Variants of a minibinder against a Megamimivirinae ankyrin repeat protein

The target was an ankyrin repeat protein from Megamimivirinae, or possibly one domain of it.

Target sequence: MMHKNNIDMIACMFKLPFEKNMILMDFGIEPITVDDQVVKNIVCGFLYNHHEKLSKLKRLDSLMYIDYAELELDHIYKHSSFLDCSLPLMEFLMEHGYRRFHEPDDDGQTALFRIYLDRMETIKELVPEFDEKIKLLKKYGAVCPKNKYNHTPRDRYYHLHIKRLPYIEKYLKESDIV

Starting binder sequence: PTIQEYKEAQQGYRRTLRRFDKKGEGYLDEDEYADLRKAYSPEEVEQFEKNEKIFFLVNAKKELNQ

The two are predicted to dock like this:
Amino acid sequence: MMHKNNIDMIACMFKLPFEKNMILMDFGIEPITVDDQVVKNIVCGFLYNHHEKLSKLKRLDSLMYIDYAELELDHIYKHSSFLDCSLPLMEFLMEHGYRRFHEPDDDGQTALFRIYLDRMETIKELVPEFDEKIKLLKKYGAVCPKNKYNHTPRDRYYHLHIKRLPYIEKYLKESDIV
Amino acid sequence: PTIQEYKEAQQGYRRTLRRFDKKGEGYLDEDEYADLRKAYSPEEVEQFEKNEKIFFLVNAKKELNQ
Repeated sequence: MMHKNNIDMIACMFKLPFEKNMILMDFGIEPITVDDQVVKNIVCGFLYNHHEKLSKLKRLDSLMYIDYAELELDHIYKHSSFLDCSLPLMEFLMEHGYRRFHEPDDDGQTALFRIYLDRMETIKELVPEFDEKIKLLKKYGAVCPKNKYNHTPRDRYYHLHIKRLPYIEKYLKESDIV
Repeated sequence: PTIQEYKEAQQGYRRTLRRFDKKGEGYLDEDEYADLRKAYSPEEVEQFEKNEKIFFLVNAKKELNQ
């Protein structure tokens, strides 16, 4: 009983053609053939659209080879999906070889740079979550070089804050209607 | 907004900035906003405007409390 097995339908996709088509369609992928690129697309779409799907990813990992080092989680939105992962999911990816968090974005900013910046922008109630992610990134060797403007995350935050002042002032006026 | 609402707005706002903030100023100017309106559905634009408002109102509140 394929559905009762609770084996992720992805494994059934590779072993049973009918179930393969249904699982691929559930992920929005054309069910023609499955190869390394299809697996990468499933994982990337999975992480992007399903924040708390670690159990499904673990099931997929147990049933097929996933080249975590080659996953491109964030092509246009560099680091965003990776940094938005829950702490357990982020750790799972890194334990299994994901290391693309060290790659700079278009501004020369690594994932660790970005999360330091995000930490400074967020509310104090979310700071502990960011601190746990920072600790985890450092455990796996993440570095925070200055960006292409020769800025630290603090320099970048200050620069953005100054640029944002007119918009902050606008929203203060709108919330304080006289 | 609730903590969860702020978190979602911050995430959504940053994702859109990555795509459309070509000048890197941390907000969208008129030209960049026009590009967003060409690429997004009306529902996506409305969601971004909501996210932007929440993001900046929270930042305004932080500025007042410093």

All structures and binding effects described here were computed, not measured, and may be mistaken.

Step 1. The edit Y to R at position 27, in a binder loop, was examined. It enhanced predicted binding and was carried forward. Both side chains rested against target Y167, while binder E52 lost its hydrogen bond to target Y171. These contacts did not explain the gain.

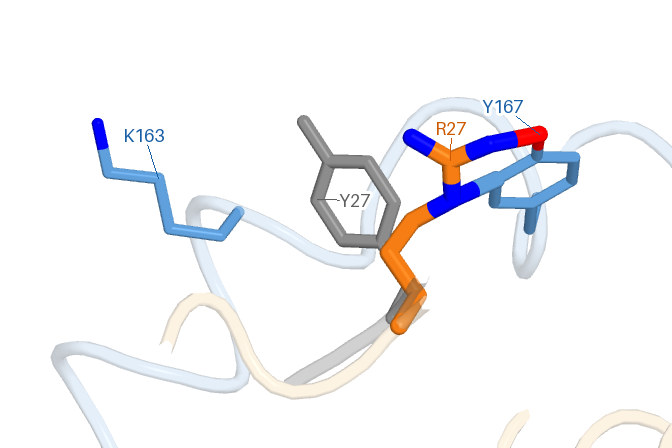
Y to R at position 27 beside target K163 and Y167, with the old side chain in gray, the new one in orange and target residues in blue. These views use one predicted model apiece and draw its polar contacts as dashes; the discussion ignores those that don't recur across predictions.

Step 2. Compared with the running best, the binder carrying L to I at position 57, in helix 3, showed essentially no change in predicted affinity, and L57 was retained. Either isomer lay against target Y171, suggesting that this hydrophobic contact tolerated a shift in branching. Binder F55 also came into contact with target E121.

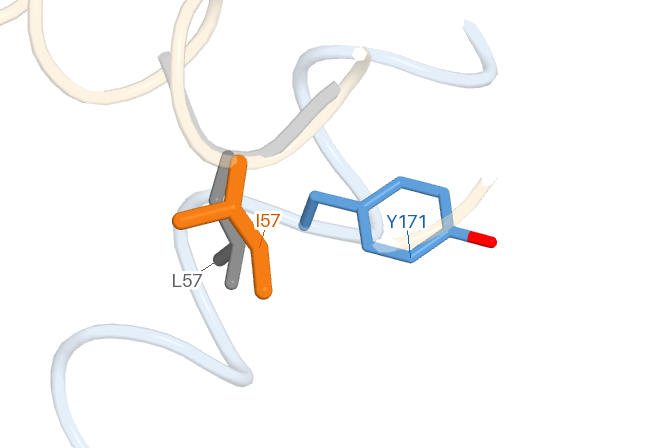
L to I at position 57, with target Y171.

Step 3. The predicted effect of K to I at position 61, in helix 3, was strongly negative, and K61 was kept. The lysine had made no steady target contact, yet the variant could not be placed on the target with confidence. Lost contacts therefore offered no explanation, although a hydrophobic, β-branched residue may have suited this helical site poorly.

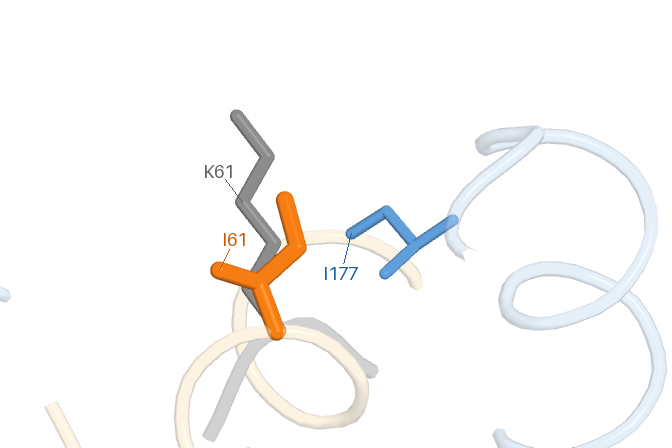
K to I at position 61, with the variant laid onto the earlier design's pose and target I177 drawn.

Step 4. R to P at loop position 27 was examined. It greatly diminished modelled binding and was discarded. Proline still touched target Y167, but hydrogen bonds were lost between the binder's G26 backbone and target R164, and between binder R15 and target S81. Because its ring restricts the backbone, proline may have distorted the loop.

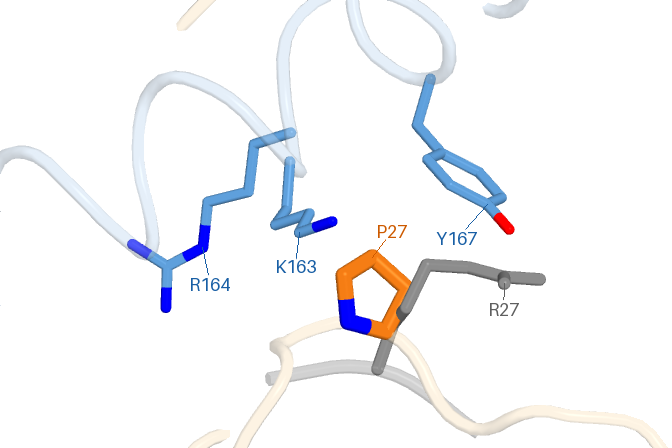
R to P at position 27, with target K163, R164 and Y167.

Step 5. Relative to the running best, the binder carrying Y to K at position 33, in helix 2, showed a gain in predicted affinity, and the edit was adopted. Neither residue made steady contact with the target, but binder R27 gained a hydrogen bond to the backbone of target K163. The benefit was presumably indirect, perhaps through the positioning of the preceding loop.

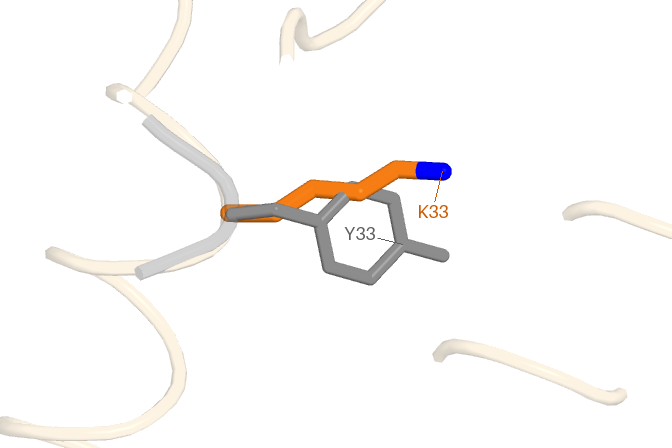
Y to K at position 33, with no target residue near enough to be drawn.

Step 6. The computed effect of Q to N at position 11, in helix 1, was strongly negative, so Q11 stayed. Glutamine had lain against target D84, whereas asparagine, one methylene shorter, made no steady contact. Binder R15 also lost its packing with target Y77 and S80 and its hydrogen bond to S81. The shorter amide probably unsettled this patch, and a new salt bridge from binder R18 to target D118 did not compensate.

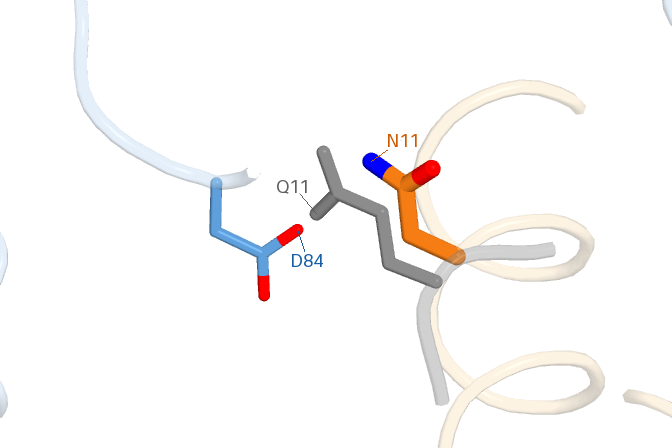
Q to N at position 11, with target D84.

Step 7. N to L at position 59, in helix 3, was examined. It enhanced predicted binding and was carried forward. Asparagine had touched target I168, and leucine reached both I168 and E121, plausibly offering a better nonpolar match to the isoleucine and the glutamate's methylenes. Binder K62 gained contact with target E121 but lost its hydrogen bond to the M120 backbone. Binder R18 also gave up a salt bridge to target D107, and binder E63 a contact with target I168.

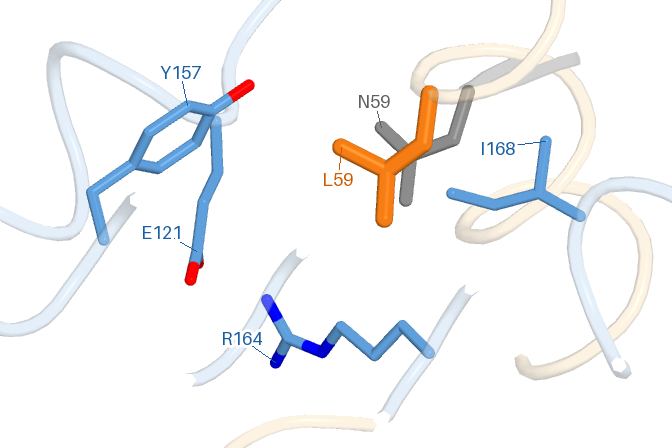
N to L at position 59, with target E121, Y157, R164 and I168.

Step 8. Compared with the running best, the binder carrying R to L at position 15, in helix 1, showed a large loss of predicted affinity and was set aside. Arginine had packed against target Y77 and S80, hydrogen-bonded to S81 and formed a salt bridge with D84. No reliable binding arrangement emerged for the variant, probably because leucine could supply neither the charge nor the hydrogen bond.

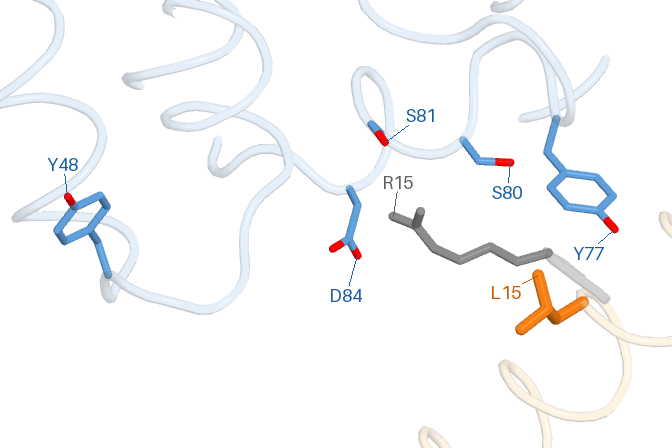
R to L at position 15, with target Y48, Y77, S80, S81 and D84.

Step 9. The predicted effect of R to Y at loop position 27, which restored the starting residue, was about neutral, and R27 remained. Tyrosine kept the contact with target Y167 and packed against K163 instead of hydrogen-bonding to its backbone. Binder R18 regained its salt bridge with target D107. Arginine's earlier advantage thus appeared to depend on the rest of the sequence.

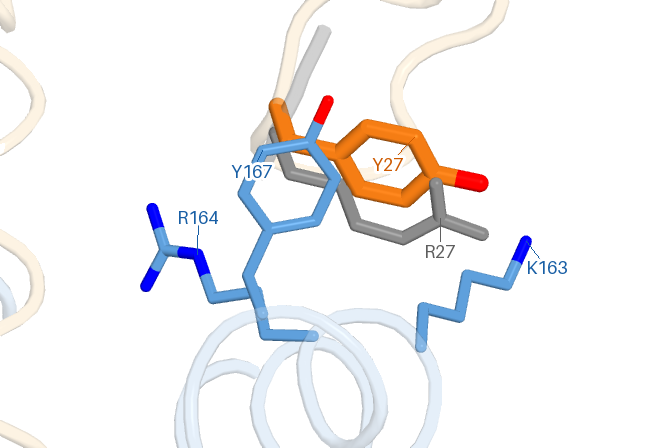
R to Y at position 27, with target K163, R164 and Y167.

Step 10. F to K at position 55, in helix 3, was examined. It sharply diminished computed binding and was rejected. Phenylalanine had lain against target E121 and R164, whereas lysine formed a salt bridge with E121 but brought its positive charge close to R164. Binder Q10 lost its hold on target E121 and T122, binder R14 approached the like-charged target R114, and binder Y6 gained contact with target T122 and L126. Repulsion and lost packing probably outweighed the new interactions.

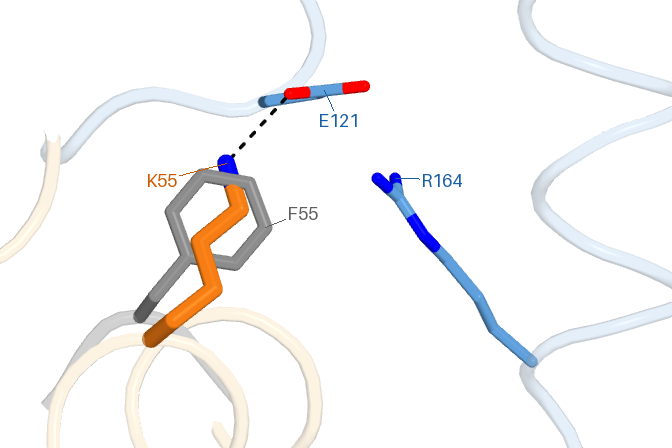
F to K at position 55, with target E121 and R164.

Step 11. Against the running best, the binder carrying R to M at loop position 27 showed little change in predicted affinity, and R27 was retained. Methionine lacked arginine's hydrogen bond but lay along target K163, R164 and Y167, suggesting that packing could substitute. Binder E25 lost contact with target K163, and the binder's L28 backbone lost its hydrogen bond to target Y167. Binder R15 and R18 gained contact with target Y48 and K78, respectively.

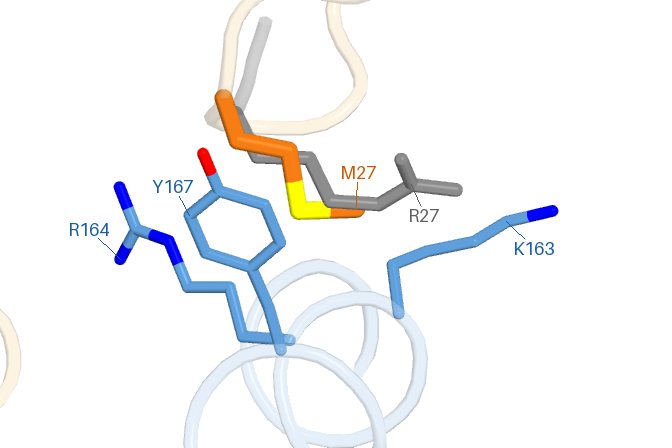
R to M at position 27, with target K163, R164 and Y167.

Step 12. The modelled effect of E to K at loop position 25 was roughly neutral, and the edit was not adopted. Both residues leaned on target K163. Tolerance of a charge reversal beside this lysine suggested that the contact owed little to electrostatics.

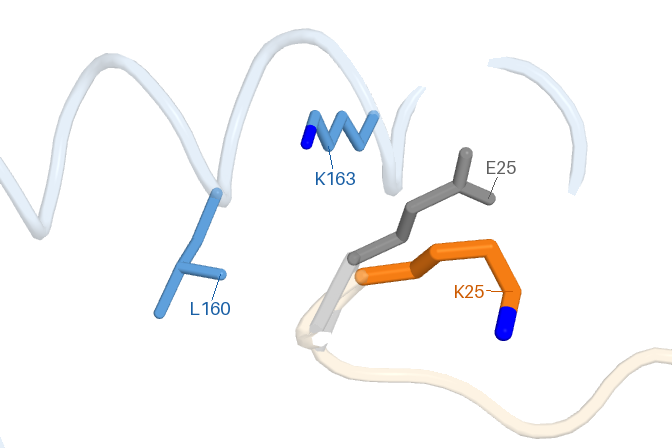
E to K at position 25, with target L160 and K163.

Step 13. E to T at position 63, in helix 3, was examined. Predicted binding was largely unaffected, and E63 stayed. Glutamate's hydrogen bond to target H161 gave way to packing by the shorter threonine on the same histidine, apparently an even exchange.

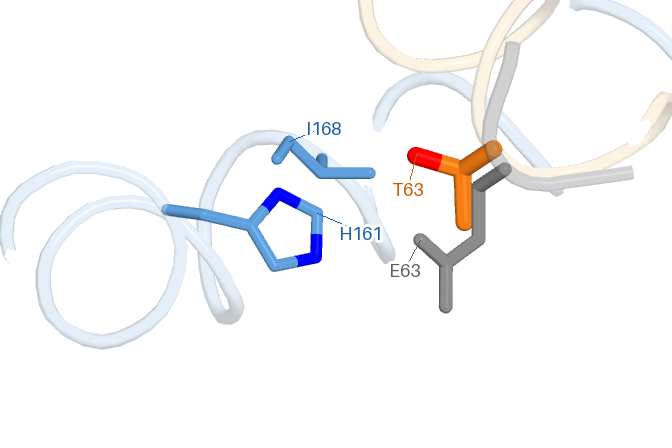
E to T at position 63, with target H161 and I168.

Step 14. Compared with the running best, the binder carrying I to L at position 3, in helix 1, showed about the same computed affinity, and I3 was kept. Both residues nestled against target I123, E125 and L126. This largely nonpolar patch seemed to accept either aliphatic shape.

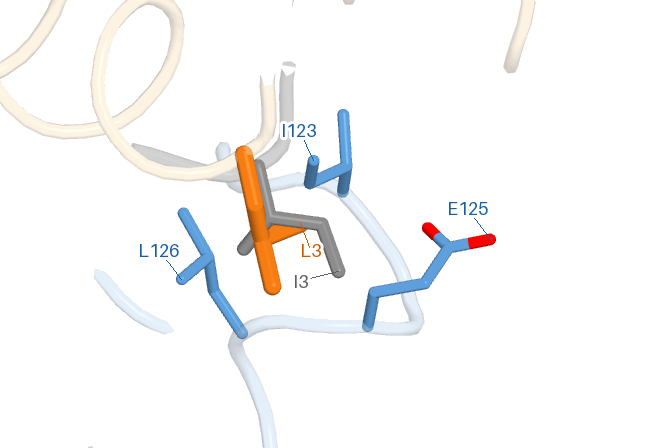
I to L at position 3, with target I123, E125 and L126.

Step 15. The predicted effect of K to R at position 53, in helix 3, was essentially neutral, so K53 remained. Arginine preserved the contact with target Y171 and added a salt bridge to E174. Ion pairs that compete with water often contribute little, which may have been the case here.

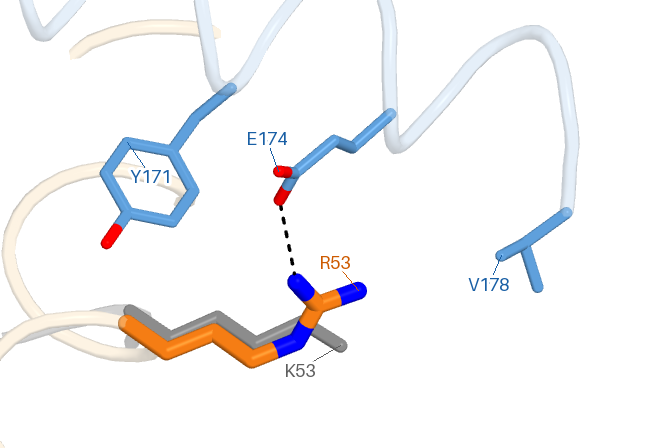
K to R at position 53, with target Y171, E174 and V178.

Step 16. E to V at loop position 25 was examined. Modelled binding was little affected, and E25 was retained. Valine touched target K163 as glutamate had, and binder E63 gained contact with target L172. Acidic, basic and nonpolar residues had fared alike, implying little side-chain preference at this position.

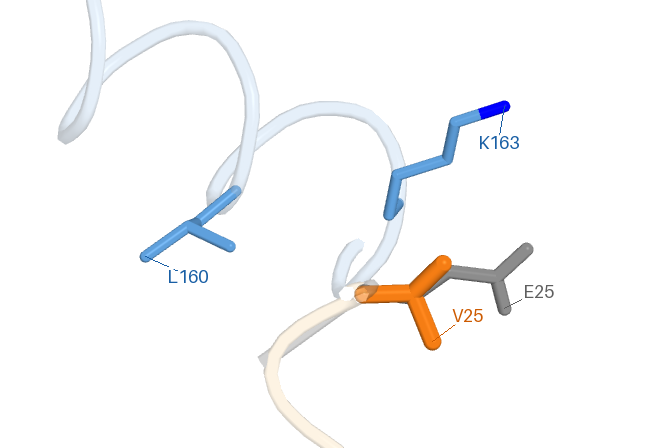
E to V at position 25, with target L160 and K163.

The best design overall carried Y to R at position 27, Y to K at position 33 and N to L at position 59. It ranked far above the starting binder in predicted binding, and its interface was modelled with confidence.

Final binder sequence: PTIQEYKEAQQGYRRTLRRFDKKGEGRLDEDEKADLRKAYSPEEVEQFEKNEKIFFLVLAKKELNQ

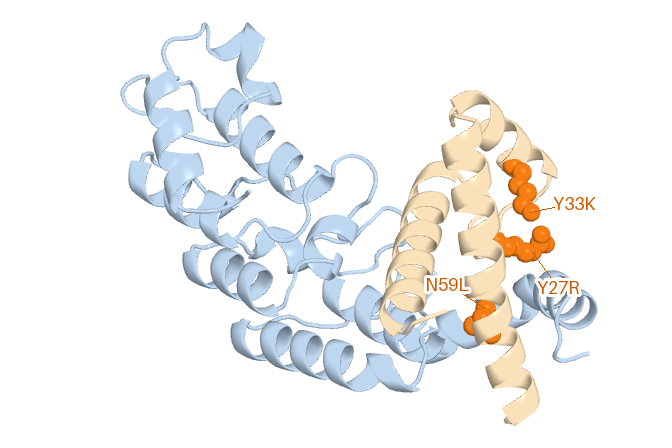
The final complex, with the target in pale blue, the binder in pale orange and the side chains that differ from the start as orange spheres.

On binder helix 1, the predictions favored long polar side chains: arginine at position 15 for target S81 and D84, and glutamine at position 11 to reach D84. Isoleucine or leucine served at position 3. Binder K7, R14 and R18 also paired with target acids, although they were never varied. On helix 3, the predictions favored nonpolar packing, with phenylalanine at position 55 against target E121 and R164, and leucine at position 59 against target E121 and I168. Beside them, the unvaried binder F56 covered target R164, Y167, I168 and Y171.

In the loop, the favored arrangement had the binder backbone hydrogen-bonded to target R156 and R164, with arginine, tyrosine or methionine at position 27 serving similarly in the final sequence. Lysine was preferred to the alternatives tried at binder positions 33 and 61 despite making no steady target contact, while positions 25, 53, 57 and 63 tolerated their edits. The predictions argued against proline at position 27, a shorter amide at 11, leucine in place of arginine at 15, isoleucine at 61, and a positive charge at 55 beside target R164.